# Designing a minibinder against MCTS1

The target is MCTS1 from Hepatospora eriocheir, and the sequence used here may cover just one domain of the protein.

Target sequence: MKNLFKNVEIKQSNKMSKKDIKQLNKLNYVCLDLKLSYTQVTLKNRVKIIKNNEGKALYFEYFNKVYPTVENFDRKLHKTVLLDEGALGPLNRGADVMIPGIIKYKDKIEEFEKDEIVGIEIETVGIFAVGKTLFSLKEMINKNSGVGIEVYNLKSDKI

Its site combines strand residues, including Lys11, Arg46, Tyr62 and Glu150, with loops carrying Met1 to Leu4, Lys44, Asn45, Phe63 and Asn64. It therefore offers positive charges, aromatic rings and polar groups to the binder, a 76-residue protein that meets it with two helices.

Starting binder: MTLEQRLDKFIDYMYEAAGNMDEDPERKERMEAFLEYFSEVEDKMSVEEQFEMLKTFLRENGETEILKRLEEVEAQ

Structure prediction before any mutation:
């Protein structure tokens, strides 16, 4: 896991312009309200967090790609994978998601491509993490080993 | 802008460039790994040391276009 939020040191904090909000809204999974205020918080590790006026973190940007936070994750906008409850411990300790754990439930999840934003669901918890797929589901089934999803944000993160 | 400010903006550009390297995953991985390491040691280096570390990485990895841009930023 990249541990983006392990040491949250703020580099700068700026109110977002309407131009910035419109630019983010070009992404089909970003829905910011032009009538509201948002803050972009840039961390020392160059991660950028987009917060609403109540301080809720909605999105983060990492290497020029925008992800929803776990708190702002919407199943209507992004695909999910399903993991056993046994994944909670390793995830909280900073592990990425291994292919065998993903493909165990291949018949219960949608197809996805490489480099897609996914939510990581644990049955009794709901969405616990957000990450990026390193392979398509078809590729993962064929490989049957190794890291399948790079994890960026946990429900337990303090953003 | 100061030299430090120009370097800071160039580092932001490198993050953007790495994010856009999806068609060359090995190159992308090298760039991302380097930038993550750089962020861990950045505060322990002078501005001049930071420029030299960036130039060394870019040169050793054949990033001639990005290296040229860095040298232009340094010379402003």
């Amino acid at each position: 896991m990249k541990n983006l939020f392990k040491n949250v040191e703020i580099k700068q904090s700026n109110k977002m312009s309407k131009k910035d909000i419109k630019q983010l809204n070009k992404l089909n999974y970003v829905c910011l309200d032009l009538k509201l205020s948002y803050t972009q918080v840039t961390l020392k590790n160059r991660v950028k967090i987009i917060k609403n006026n109540e301080g809720k973190a909605l999105y983060f940007e990492y290497f020029n790609k925008v992800y929803p936070t776990v708190e702002n994750f919407d199943r209507k906008l992004h695909k999910t994978v399903l993991l056993d409850e046994g994944a909670l411990g390793p995830l909280n300790r900073g592990a990425d998601v291994m292919i065998p754990g993903i493909i165990k439930y291949k018949d219960k999840i949608e197809e996805f491509e490489k480099d897609e934003i996914v939510g990581i669901e644990i049955e009794t918890v709901g969405i616990f993490a957000v990450g990026k797929t390193l392979f398509s589901l078809k590729e993962m089934i064929n490989k049957n080993s190794g890291v399948g999803i790079e994890v960026y944000n946990l429900k337990s993160d303090k953003i | 802008m100061t030299l430090e400010q120009r370097l800071d903006k160039f580092i932001d550009y490198m993050y953007e460039a790495a994010g856009n390297m999806d068609e060359d995953p090995e190159r992308k991985e090298r760039m991302e790994a380097f930038l993550e390491y750089f962020s861990e040691v950045e505060d322990k280096m002078s501005v001049e040391e930071q420029f030299e570390m960036l130039k060394t990485f870019l040169r050793e990895n054949g990033e001639t276009e990005i290296l040229k841009r860095l040298e232009e930023v340094e010379a402003q």

Every structure and every effect on binding described here comes from computation, not experiment. Each round mutates the best design so far, called the template, and is judged against it.

## The helices against target Phe63 and Arg46

Round 1 changes Leu35 to Asn, which is expected to hurt badly. In the template, this helix 2 leucine rests against the target's Phe63, whereas the mutant cannot be placed reliably on the target. A polar amide is probably a poor substitute for a hydrocarbon beside that ring. The starting design remains the template.

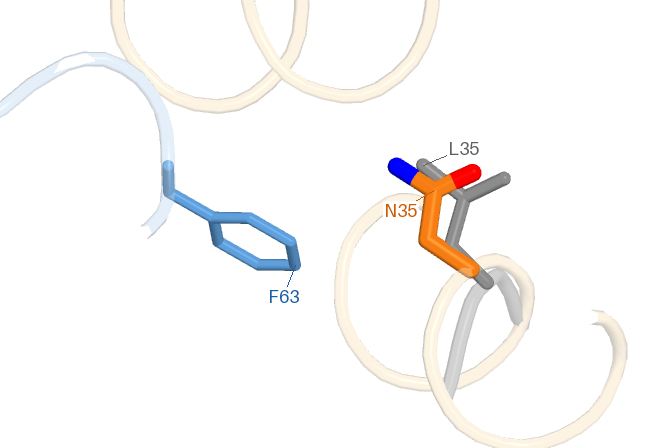
Leu35 to Asn beside target Phe63, with the old side chain gray, the new one orange and target residues blue. In every panel, a dashed line is a polar contact in that particular model; the text goes by what most predictions agree on, which may be fewer bonds.

In round 2, Asp8 to Gly is expected to hurt. From helix 1, the aspartate forms salt bridges with the target's Lys11 and Arg46 and a backbone hydrogen bond with Arg46. Glycine keeps no lasting contact. The missing charge is the likely cause, although glycine also tends to destabilize helices. Asp8 stays.

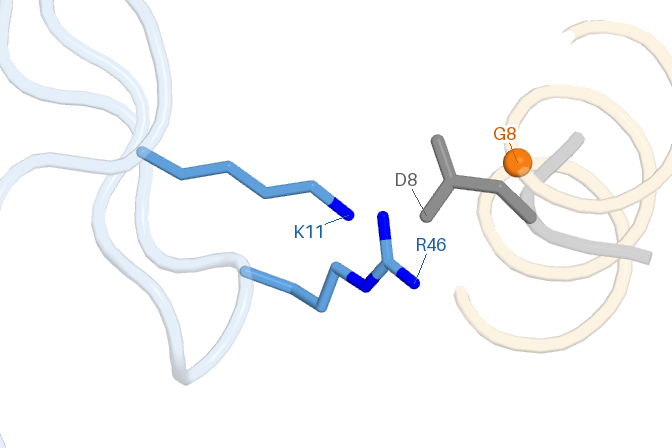
Asp8 to Gly, with target Lys11 and Arg46.

Round 3 combines Asp12 to Glu, Tyr15 to Lys and Pro25 to Lys, and is expected to hurt severely. On helix 1, Asp12 pairs with the target's Arg46 and Tyr15 lies against its Arg46 and Phe63, while Pro25 on helix 2 has no regular partner. The mutant's binding mode is uncertain. Replacing a ring with a positive charge near arginine looks costly, but the blame cannot be apportioned, and none of these mutations is kept.

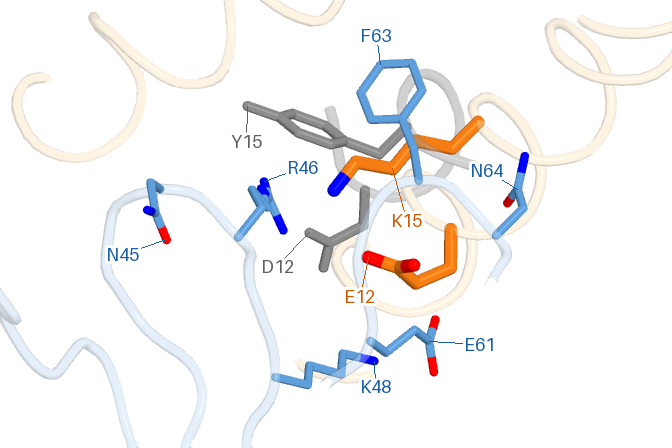
Tyr15 to Lys and Asp12 to Glu near target Arg46, Glu61 and Phe63.

Gly19 to Ile, in round 4, is also expected to hurt greatly. This helix 1 glycine only grazes the target's Phe63 and Asn64, and the isoleucine version finds no dependable placement. The loop may pass too close to admit a branched side chain, so a position with little contact is not necessarily free space. The template keeps Gly19.

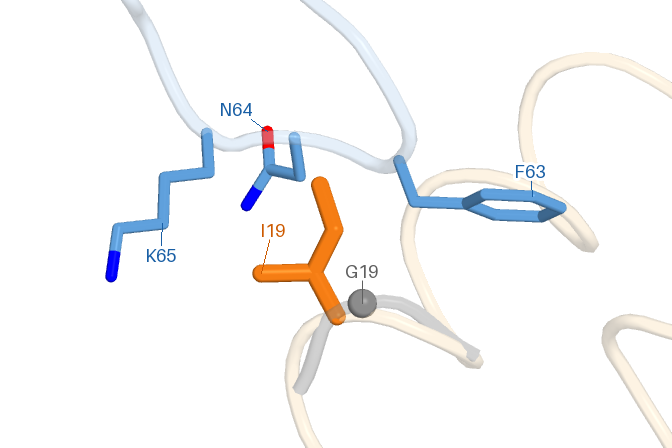
Gly19 to Ile, laid onto the template's pose, with target Phe63, Asn64 and Lys65.

Round 5 shortens Glu32 to Asp on helix 2, and this is expected to hurt a great deal. Glutamate leans against the target's Phe63, while aspartate leaves the complex poorly defined. Since both are negative, the loss more plausibly reflects shape: glutamate's extra methylene can meet the ring while holding the charge farther out. Glu32 is retained.

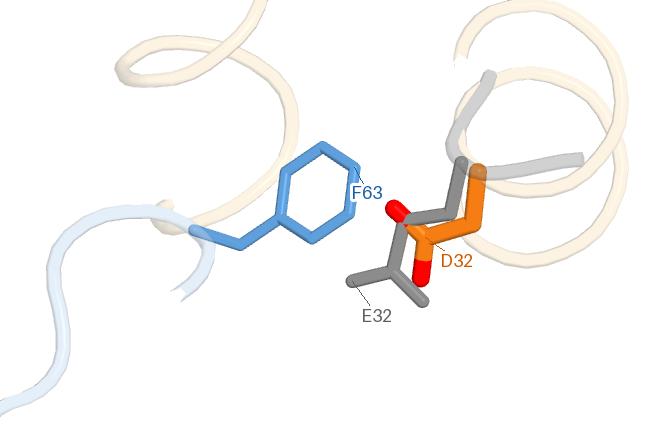
Asp in place of Glu32, laid onto the template's pose, beside target Phe63.

Round 6 pairs Gly19 to Ile with Glu32 to Leu, a combination expected to hurt heavily. Both original residues border the target's Phe63, and no trustworthy complex emerges without them. Because Ile19 is already damaging alone, we learn little about leucine except that it offers no rescue. The template is unchanged.

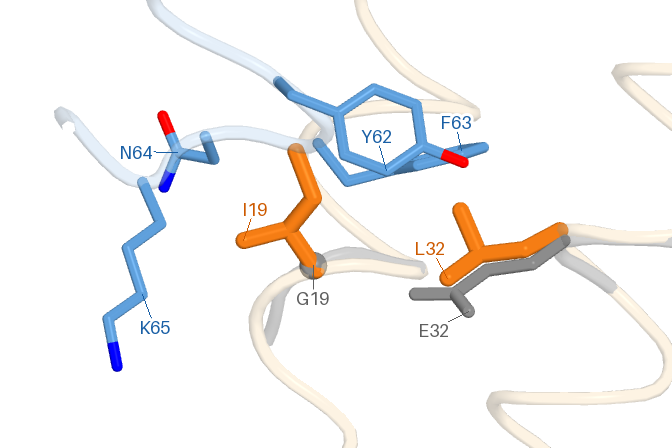
Gly19 to Ile and Glu32 to Leu, laid onto the template's pose, with target Tyr62 to Lys65.

## Around target Asn64 and the Lys44 to Arg46 stretch

Round 7 introduces Glu16 to Tyr and Ser39 to Phe, which together are expected to help. Glu16 on helix 1 only brushes the target's Asn64, whereas Tyr16 makes a backbone hydrogen bond with it. On helix 2, Ser39 hardly reaches the target's Lys44, but Phe39 lies against both Lys44 and Asn45.

Elsewhere, binder Asp12 gains a salt bridge to target Lys11, though binder Asn20 and Glu42 lose their links to target Asn64 and Arg46, respectively. The larger rings probably fill out the interface, but neither can be credited alone. This design becomes the template.

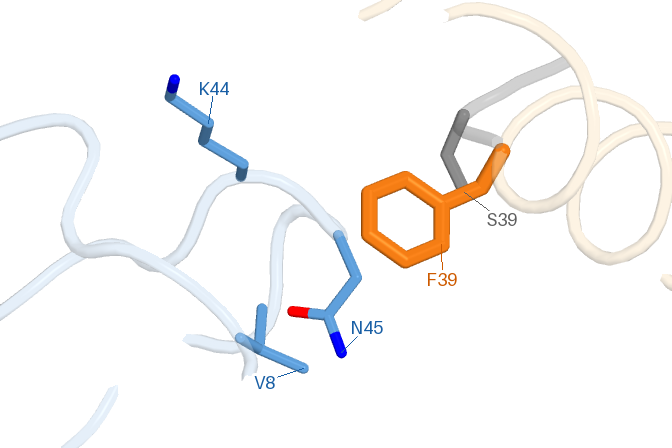
Ser39 to Phe beside target Val8, Lys44 and Asn45.

In round 8, Ala18 to Lys with Phe39 to Ile is expected to hurt sharply. Ala18 on helix 1 nestles against the target's Phe63, and Phe39 covers its Lys44 and Asn45. The mutant has no well-defined position on the target. Lysine may crowd the target's ring, or isoleucine may fail to replace a broad aromatic face. Both are discarded.

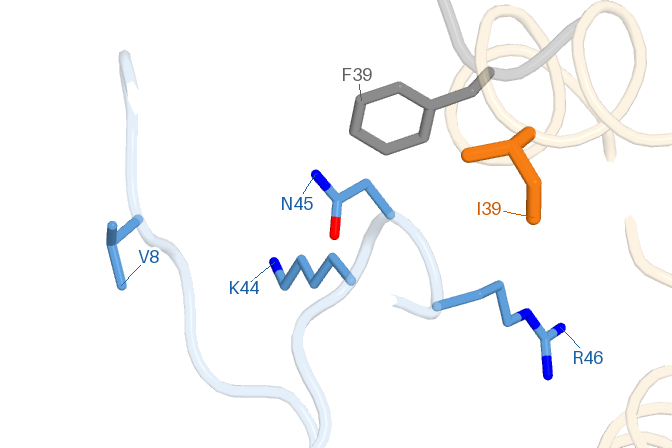
Phe39 to Ile, with target Lys44, Asn45 and Arg46.

Round 9 tests Asp12 to Gln, and it is expected to hurt. The aspartate's salt bridges with the target's Lys11 and Arg46 dwindle to faint contact. Binder Asp8 and Tyr16 also lose their backbone hydrogen bonds, although binder Asn20 regains its bond to target Asn64. A neutral amide apparently cannot stand in for an acid against this positive patch, so Asp12 stays.

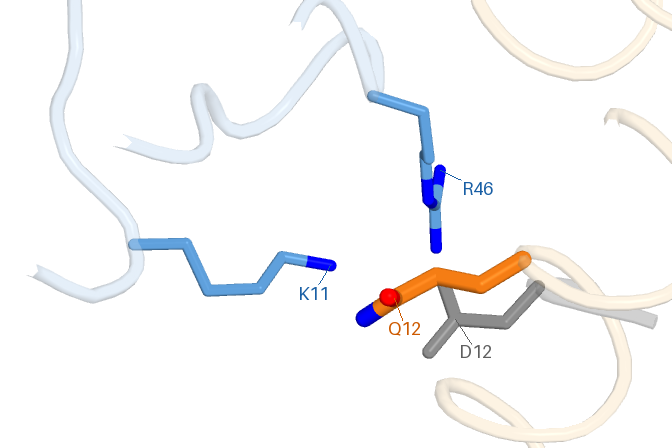
Asp12 to Gln facing target Lys11 and Arg46.

## The target's N-terminus and the neighboring interface

Glu36 to Tyr, the mutation in round 10, is expected to help. On helix 2, the glutamate contacts the target's Lys2, Tyr62 and Phe63, with a salt bridge to Lys2 and a hydrogen bond to Tyr62. Tyrosine merely skims target Met1 to Leu4 and Tyr62, so its own contacts do not explain the gain.

The benefit may lie on helix 1, where Tyr15 now hydrogen-bonds to the backbone of target Phe63, and Tyr16 and Asn20 engage target Asn64 more fully. Some contact with target Lys44 and Asn45 is lost. Tyr36 joins the template.

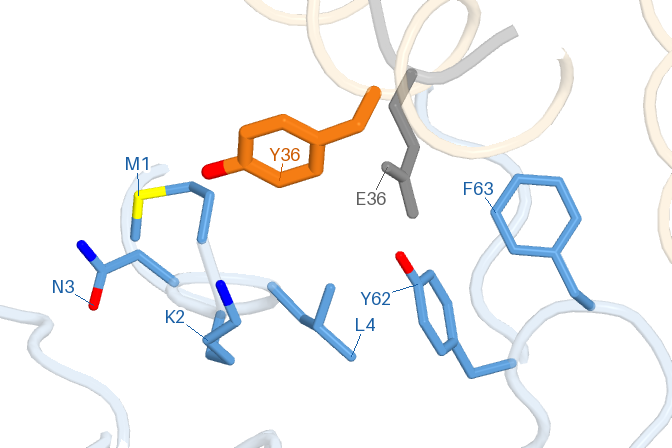
Glu36 to Tyr near target Met1 to Leu4, Tyr62 and Phe63.

Round 11 brings Gln5 to Glu, Ala33 to Glu and Glu42 to Met, and the set is expected to help. Position 5 on helix 1 stays clear of the target, and position 42 on helix 2 still only grazes target Lys44. Unlike the alanine, Glu33 on helix 2 reaches target Lys2 and forms a salt bridge, despite lying near the similarly negative target Glu150. That bridge is a plausible source of the gain, but it is not tested alone. All three mutations carry forward.

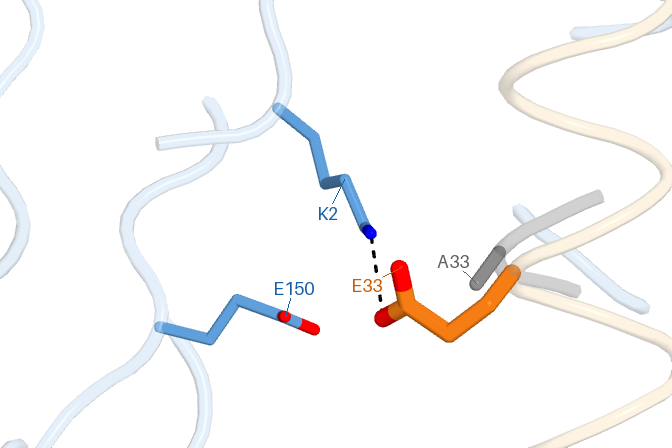
Ala33 to Glu, with target Lys2 and Glu150.

Round 12 swaps Ile11 to Gln on helix 1, which is expected to make little difference. Isoleucine presses against the target's Arg46, while glutamine hydrogen-bonds to it. Arginine has both a hydrocarbon stem and a polar tip, so one interaction may simply compensate for the other. The template keeps Ile11.

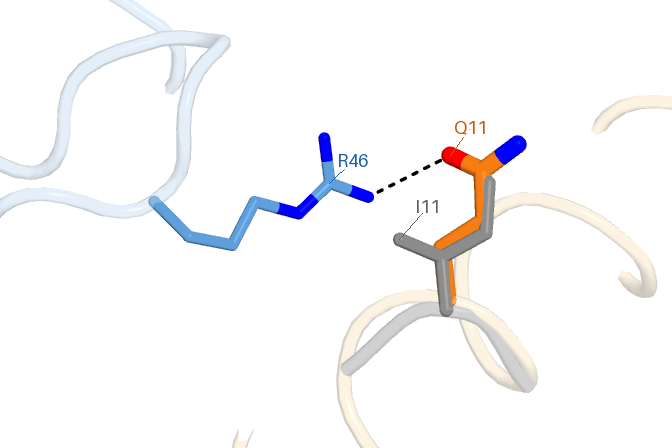
Ile11 to Gln beside target Arg46.

With Glu32 to Phe, round 13 is expected to hurt markedly. Glutamate's contact with the target's Phe63 gives way to a complex that cannot be modelled reliably. Aromatic rings often pair well, but the shorter aspartate and the bulkier phenylalanine both fare badly here, suggesting a need for a long, slim side chain. Glu32 remains.

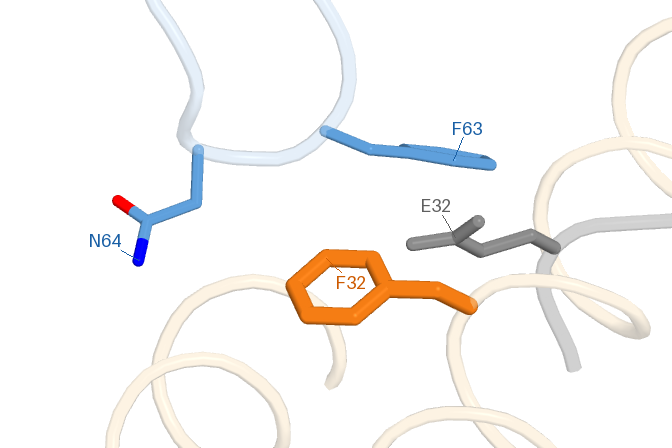
Glu32 to Phe, with target Phe63 and Asn64.

Round 14 makes Glu33 to Trp and Tyr36 to Trp, and the pair is expected to hurt. In the current template, Glu33 forms its salt bridge with target Lys2, while Tyr36 rests on that lysine and hydrogen-bonds to the backbone of target Asn3. Both tryptophans lie against Lys2, and Trp36 bonds to its backbone instead. The added bulk seemingly does not repay the lost charge pairing and shifted bond, and neither mutation is adopted.

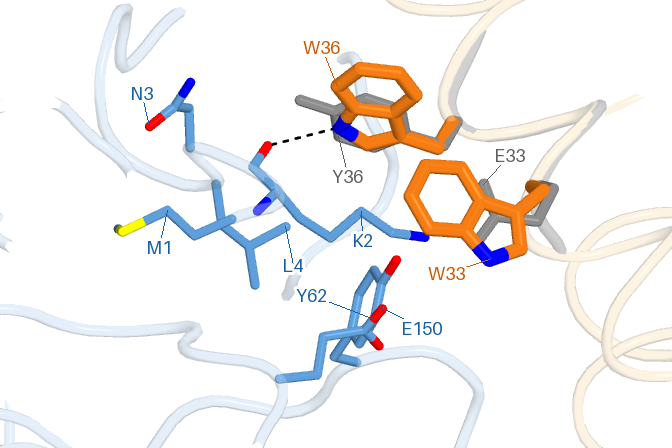
Tyr36 to Trp and Glu33 to Trp near target Met1 to Leu4, Tyr62 and Glu150.

## Across the face of both helices

In round 15, Tyr16 to Asp and Phe39 to Gln are together expected to hurt substantially. Tyr16 sits against the target's Asn64 and makes a backbone hydrogen bond with it, while Phe39 now lies over target Asn45 and Arg46. With smaller polar residues, the binder's placement becomes doubtful. Lost aromatic surface may be responsible, at either position or both. The rings stay.

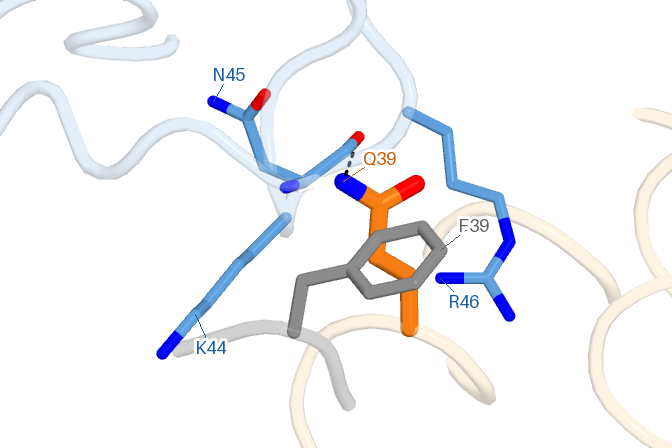
Phe39 to Gln beside target Lys44, Asn45 and Arg46.

Round 16 combines Tyr16 to Met, Glu33 to Ser and Tyr36 to Lys, which is expected to hurt. Met16 preserves the backbone hydrogen bond with target Asn64 but lacks the ring's close fit. Ser33 gives up the salt bridge to target Lys2, and Lys36 makes only glancing contact with target Met1, Lys2 and Tyr62. Any of these losses could matter, as could setting lysine near lysine. The template stands.

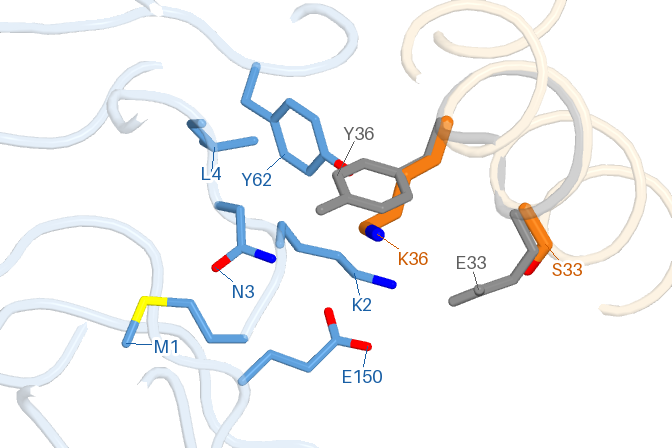
Tyr36 to Lys and Glu33 to Ser, with target Met1 to Leu4, Tyr62 and Glu150.

Round 17 joins Asp8 to Arg with Glu32 to Trp, and is expected to hurt severely. Asp8 pairs with the target's Lys11 and Arg46 and Glu32 flanks its Phe63, but the mutant yields no credible arrangement. Charge reversal and excess bulk would each fit earlier results, though their effects cannot be separated. Neither is kept.

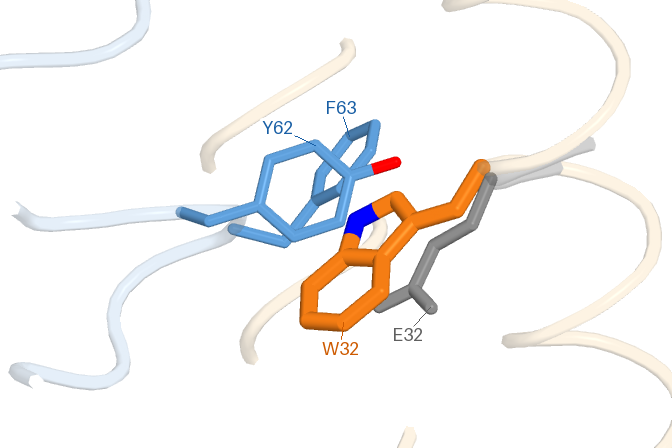
Glu32 to Trp, laid onto the template's pose, near target Tyr62 and Phe63.

## The interface as a whole

The best design is the template from round 11. It carries Gln5 to Glu, Glu16 to Tyr, Ala33 to Glu, Glu36 to Tyr, Ser39 to Phe and Glu42 to Met. Its interface is modelled with confidence, and it is predicted to bind far better than the starting design.

Final binder: MTLEERLDKFIDYMYYAAGNMDEDPERKERMEEFLYYFFEVMDKMSVEEQFEMLKTFLRENGETEILKRLEEVEAQ

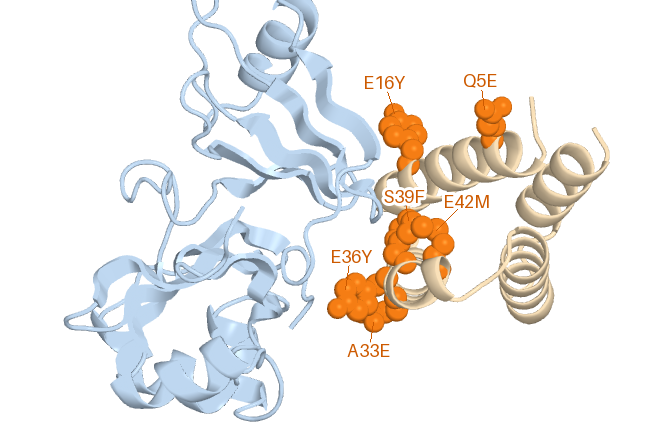
The final complex, with the target pale blue, the binder pale orange and side chains that differ from the start as orange spheres.

The predictions favor acids at binder positions 8 and 12, facing the target's Lys11 and Arg46, while position 11 accepts either isoleucine or glutamine. Around target Phe63, they favor a close fit from binder Gly19, Glu32 and Leu35, alongside Tyr15 and Ala18, which were only changed in combination. They also favor tyrosine at binder position 36, by the target's N-terminus. With support only from combined mutations, they favor rings at positions 16 and 39, against target Asn64 and Asn45, and an acid at 33 for target Lys2.

The changes they disfavor are removing the negative charge opposite target Arg46, adding bulk at binder position 19, putting a small polar residue at 35, and making residue 32 shorter or aromatic.